The target was the addiction module toxin RelE from an unclassified Candidatus Peregrinibacteria.

Target sequence: MVIFKFTKYAKRQFLKFENDIQLRITDKLKYLKSHPDIFSILVLMKDSRFTTHRLRVGSYRLILRLNVHKKNYIEFIVVKAGDRREVYK

Starting minibinder: MSDEEILREAFRNGDIDVGDGDSPAVSEARALYLRAKREGDKDAANAAMREVIDAAFIPDPNAHLQ

Predicted structure:
Amino acid sequence: MVIFKFTKYAKRQFLKFENDIQLRITDKLKYLKSHPDIFSILVLMKDSRFTTHRLRVGSYRLILRLNVHKKNYIEFIVVKAGDRREVYK
Amino acid sequence: MSDEEILREAFRNGDIDVGDGDSPAVSEARALYLRAKREGDKDAANAAMREVIDAAFIPDPNAHLQ
Repeated sequence: MVIFKFTKYAKRQFLKFENDIQLRITDKLKYLKSHPDIFSILVLMKDSRFTTHRLRVGSYRLILRLNVHKKNYIEFIVVKAGDRREVYK
Repeated sequence: MSDEEILREAFRNGDIDVGDGDSPAVSEARALYLRAKREGDKDAANAAMREVIDAAFIPDPNAHLQ
């Protein structure tokens, strides 16, 4: 079971995206929840203590924390989201 | 806000939503959005996307346990 949780901050950012980007992101998260090896798709972040992975959706990024990793339960928190030029600032 | 500050605030306030893109409500709203977009009906597309978002983001009842 794979769960994505959103901080209020990340949700606020997401709500400002254009509708097509919002749909692409939700579709990508749905795809990941059924994927047999989610870690082959997510990109590991090397230099962050609080965030662990990022998800690429076109030019947009979701910055993730792997919050829980148990045998049958994986939980990511979406900490922030945005265009790749903005989200790391 | 730093990543640490964002997480600390979210856990302190319990302001965390569960993203659920798999429900029948999300699937129905998504279909309405795609149809409205194809027909060029911007008002219907915006309304349908609001329904996708409202159905897909559910307050986490256990956020305070983090």

All structures here were predicted, and every verdict on binding was computed from them rather than measured.

The Tyr33Leu mutant, modelled in complex with the target, appeared to be a much weaker binder than the starting design. Tyr33, in the binder's second helix, had lain against target Asn19 and Leu23 and hydrogen-bonded to target Asp20. With leucine the complex could not be placed reliably, perhaps because the shorter side chain offered neither the ring's broad face nor its hydroxyl.

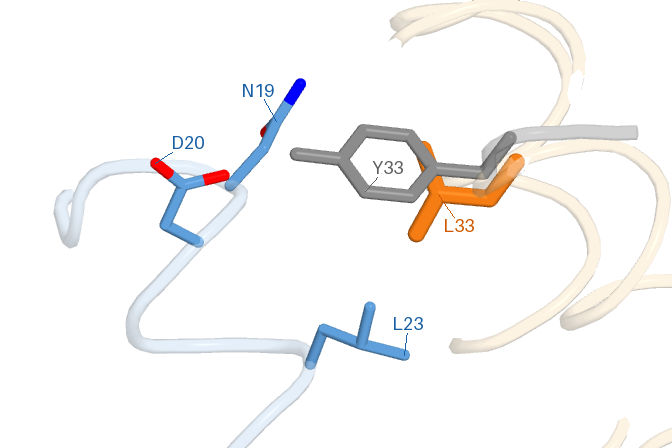
Tyr33Leu near target Asn19, Asp20 and Leu23, with the old side chain gray, the new one orange and target residues blue. Only one of the repeated predictions is pictured each time, with dashes for its possible hydrogen bonds; the text counts only contacts that most of the models share.

Introduced into the binder's second strand, Phe57Met severely compromised the predicted affinity. The phenylalanine had nestled against target Phe6, Lys11 and Phe14, whereas the mutant had no dependable binding mode. A flexible methionine was presumably a poor substitute for a rigid ring among these aromatics.

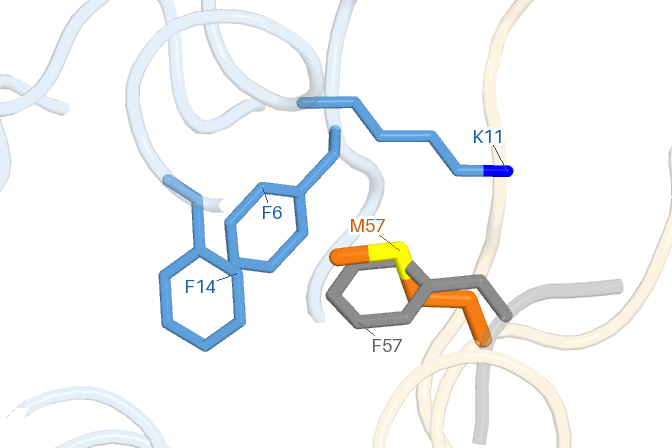
Phe57Met beside target Phe6, Lys11 and Phe14.

For the Tyr33Phe mutant, the interface was predicted to bind worse. The ring still met target Asn19 and Leu23, but the hydrogen bond to target Asp20 went with the hydroxyl. Since this cost less than leucine had, the ring seemed to supply much of the residue's value.

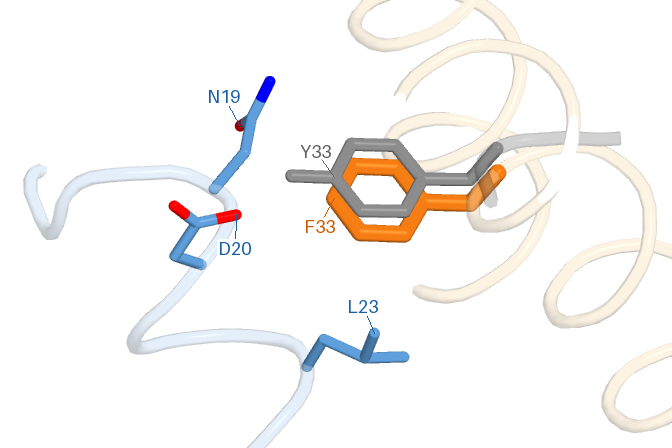
Tyr33Phe beside target Asn19, Asp20 and Leu23.

Val18Asp signalled a large loss of computed affinity. Val18 sat in the binder's first strand, which paired with the target's own, and leaned on target Lys5. Aspartate left the docking uncertain despite that nearby positive charge, possibly because it favors strand geometry far less than the β-branched valine.

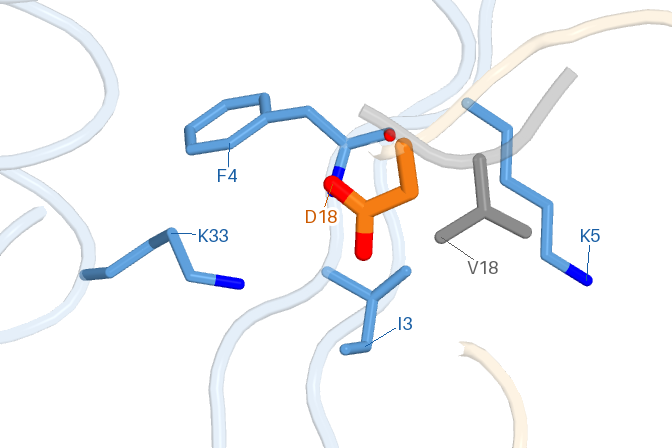
Val18Asp, laid onto the earlier pose, with target Ile3, Phe4, Lys5 and Lys33.

With Ser23Thr in place, the binder outperformed the starting design in the predictions and became the current lead. Neither side chain at this loop position made lasting contact with the target. Binder Asp20, however, now reached target Phe4 and Lys33 and hydrogen-bonded to the Phe4 backbone, so threonine may have acted indirectly by reshaping the loop.

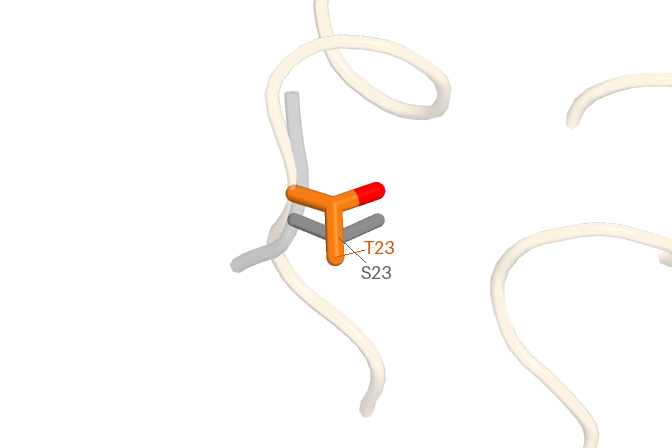
Ser23Thr, with no target residue close enough to be drawn.

Leu34Ala was likely a setback for binding relative to the current lead. This second-helix leucine had only grazed target Leu23, and alanine fell short of it, while binder Met1 also left target Tyr9. Such small changes hardly explained the result; the leucine may also have supported the binder's own fold.

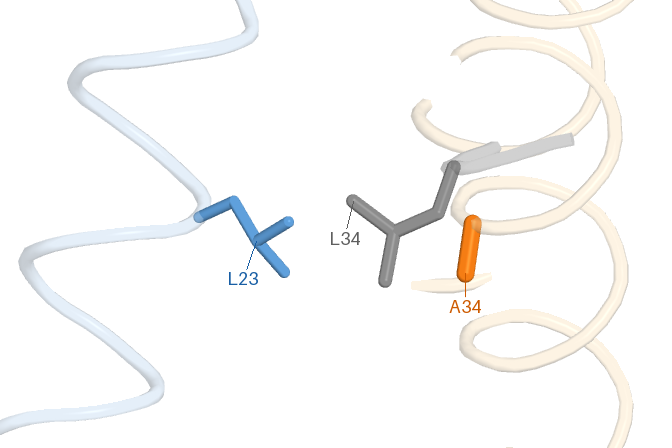
Leu34Ala near target Leu23.

Modelled with the target, the Asp60Tyr mutant looked a far weaker binder. Tyrosine in this late loop still touched target Lys5 but could not keep the aspartate's salt bridge to it. Binder Met1 lost target Tyr9, and hydrogen bonds from binder Asp3 to target Thr51 and from binder Asp15 to the target Lys8 backbone disappeared, suggesting that the charge pair had helped seat a wider area.

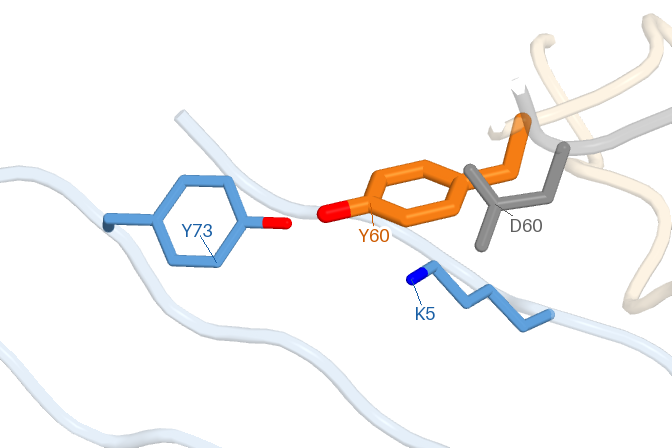
Asp60Tyr with target Lys5 and Tyr73.

Placing Asp20Leu in the binder's first strand lowered the expected affinity. Leucine found target Thr26 and Leu29, but gave up the aspartate's contacts with target Phe4, including the hydrogen bond, and its salt bridge to target Lys33. Binder Asp3 and Asp22 also slipped from target Val79 and Lys30, respectively. The new hydrophobic packing apparently did not repay these losses.

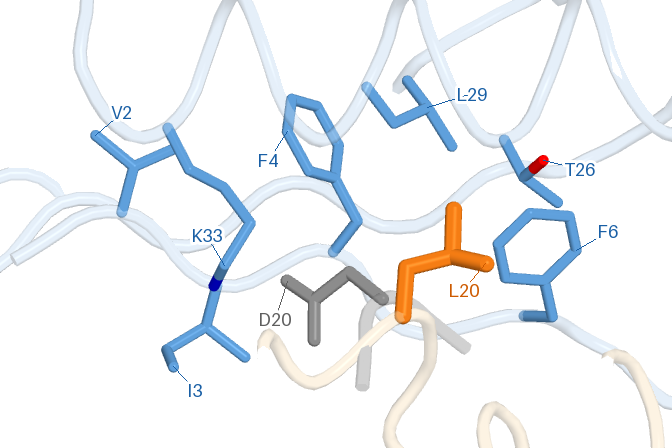
Asp20Leu among target residues including Phe4, Thr26, Leu29 and Lys33.

The interface of the Phe11Glu mutant was computed to bind far worse. Phe11, in the binder's first helix, had covered target Ile77; glutamate made no stable contact, and the binder shifted. Binder Asp17 gained a salt bridge to target Lys33, but the links from binder Met1, Asp3 and Asp15 to target Tyr9, Thr51 and Lys8 broke. The ring had probably helped anchor this helix.

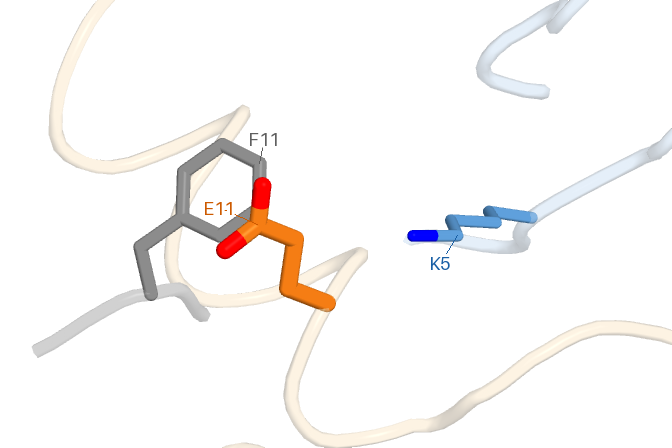
Phe11Glu, with the old binder laid onto the new pose, near target Lys5.

Arg30His pointed to a steep drop in predicted affinity, and no trustworthy docking emerged. From the binder's second helix, Arg30 had stretched across target Leu23 to form a salt bridge with target Asp27, despite the like charge of target Lys30 nearby. Histidine, shorter and mostly neutral, was unlikely to do either job.

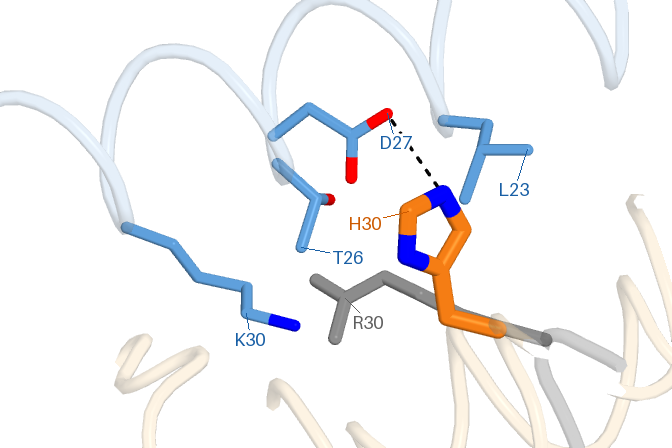
Arg30His with target Leu23, Thr26, Asp27 and Lys30.

Carrying Asp17Gly, the modelled binder fell far behind the current lead. This first-strand position kept its main-chain hydrogen bond to target Phe6 but lost its salt bridge to target Lys11, and binder Met1 came off target Tyr9. Backbone pairing alone seemed insufficient, although glycine's flexibility could have hurt alongside the missing charge.

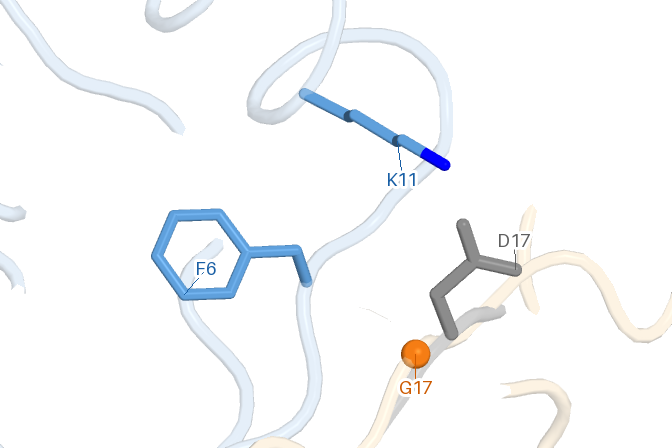
Asp17Gly beside target Phe6 and Lys11.

Met49Gln was predicted to be a major setback. The methionine, in the binder's third helix, had rested on target Asn19, Gln22 and Leu23, and without it the complex could not be modelled with confidence. Glutamine is similar in length, so the likelier problem was burying a polar amide against that leucine.

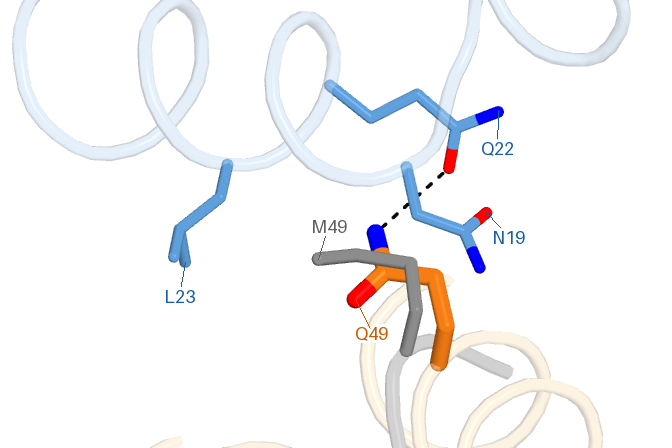
Met49Gln beside target Asn19, Gln22 and Leu23.

In the modelled complex, the Leu7Ile mutant seemed a weaker binder. Leu7 had reached from the binder's first helix to target Phe50, Arg65, Ile77 and Val79, whereas isoleucine retained only Phe50 and Val79. Binder Lys37 picked up target Asp20, and binder Met1 lost target Tyr9. Branching closer to the backbone apparently left this site underfilled.

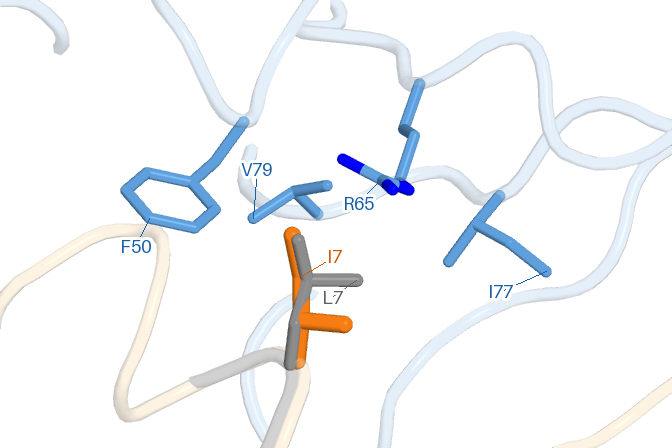
Leu7Ile among target Phe50, Arg65, Ile77 and Val79.

Introducing Gly21Leu greatly improved the predicted affinity, and this mutant, which kept Thr23, became the current lead. The binder's loop glycine had made no persistent contact, but leucine settled against target Thr26, Leu29 and Lys30. Binder Asp20 let go of target Phe4 and Lys33, evidently an affordable loss. Position 21 seemed better placed than position 20 to cover this helical patch.

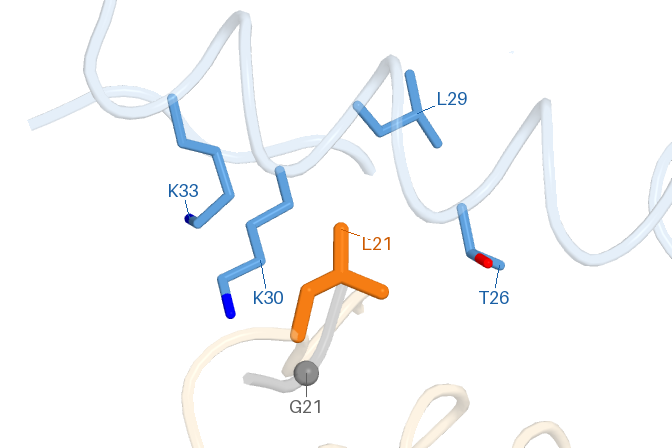
Gly21Leu with target Thr26, Leu29, Lys30 and Lys33.

For Phe11Met, the computed interface bound much worse than that of the current lead. Like glutamate, methionine failed to hold the contact that the binder's ring had made with target Ile77. Hydrophobicity alone was therefore probably not enough, and the position seemed to need phenylalanine's bulk and shape.

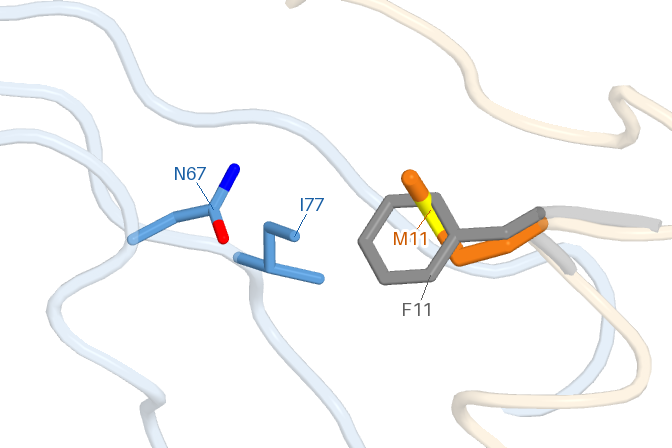
Phe11Met near target Asn67 and Ile77.

Val18His registered as a large loss in expected affinity. The histidine touched target Ile3 instead of the valine's partner, target Lys5. Taken with the aspartate mutant, this suggested that the binder's pairing strand preferred a compact, nonpolar, β-branched residue here.

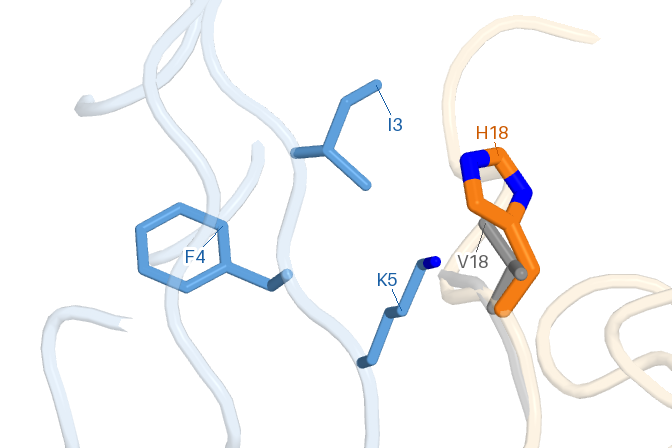
Val18His beside target Ile3, Phe4 and Lys5.

With Tyr33Phe in place, now alongside Leu21 and Thr23, the binder roughly matched the current lead in the predictions and was not kept. The ring again held target Asn19 and Leu23, while a hydrogen bond to the backbone of target Asp20 was lost. Since the same substitution had hurt earlier, the hydroxyl's worth seemed to depend on the rest of the interface.

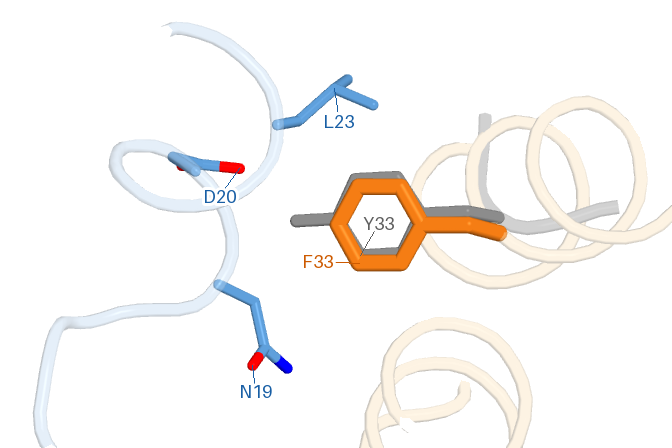
Tyr33Phe in the Leu21 background, with target Asn19, Asp20 and Leu23.

Ile6Met was likely a wash for binding, and the binder's first helix kept its isoleucine. Ile6 had touched target Thr7, Tyr9 and Val79, methionine only Tyr9. Binder Met1, Asp3 and Leu7 lost links to target Tyr9, Thr51 and Arg65, while binder Asp3, Ile16 and Ile53 gained contacts with target Lys80, Thr7 and Gln22. These exchanges may have cancelled out.

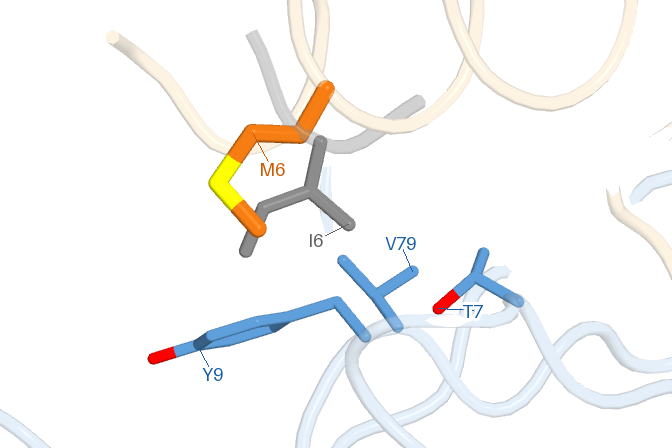
Ile6Met with target Thr7, Tyr9 and Val79.

The Gly19Leu mutant, modelled with the target, appeared to be a stronger binder and replaced the current lead. It preserved the first strand's main-chain hydrogen bond to target Phe4 and added side-chain packing against target Phe4 and Leu29. Binder Asp22 also formed a salt bridge with target Lys30. Leucine plausibly extended the hydrophobic cover begun by binder Leu21 while steadying the strand.

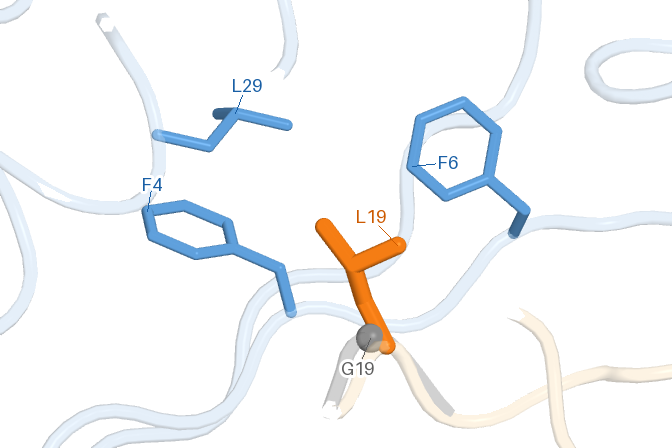
Gly19Leu with target Phe4, Phe6 and Leu29.

That mutant, combining Ser23Thr, Gly21Leu and Gly19Leu, was the best of the run, with a confidently modelled interface and predicted binding far better than at the start.

Final minibinder: MSDEEILREAFRNGDIDVLDLDTPAVSEARALYLRAKREGDKDAANAAMREVIDAAFIPDPNAHLQ

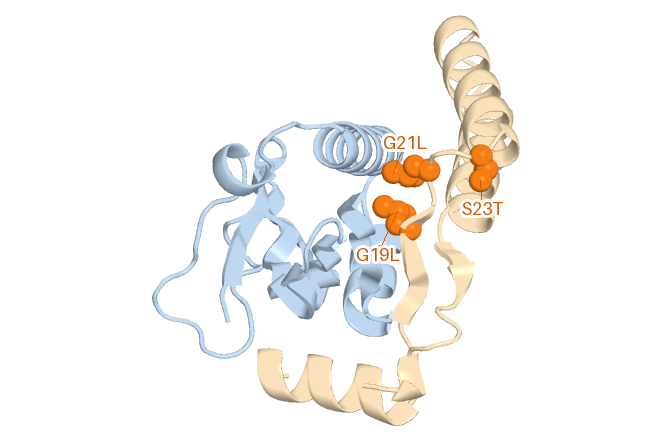
The final complex, with the target pale blue, the binder pale orange and the substituted side chains as orange spheres.

Overall, the predictions favored a binder strand paired with the backbone of target Phe4 and Phe6, with valine at binder position 18 and leucines at 19 and 21 covering the patch around target Leu29. Threonine was preferred to serine at 23, apparently indirectly. Elsewhere they favored closely fitted nonpolar side chains on the binder: Leu7 and Phe11 around target Ile77, Phe57 against target Phe6 and Phe14, and Met49 and an aromatic residue at 33 over target Leu23. They also favored charge pairs from binder Asp17, Asp60 and Arg30 to target Lys11, Lys5 and Asp27, respectively.

The changes to avoid, by these models, were breaking those pairs, making the nonpolar anchors polar, replacing their rings with aliphatic chains, trimming binder Leu34 and putting leucine at binder position 20. Even isoleucine for Leu7 was disfavored, whereas methionine at binder position 6 and, in the later background, phenylalanine at 33 were tolerated.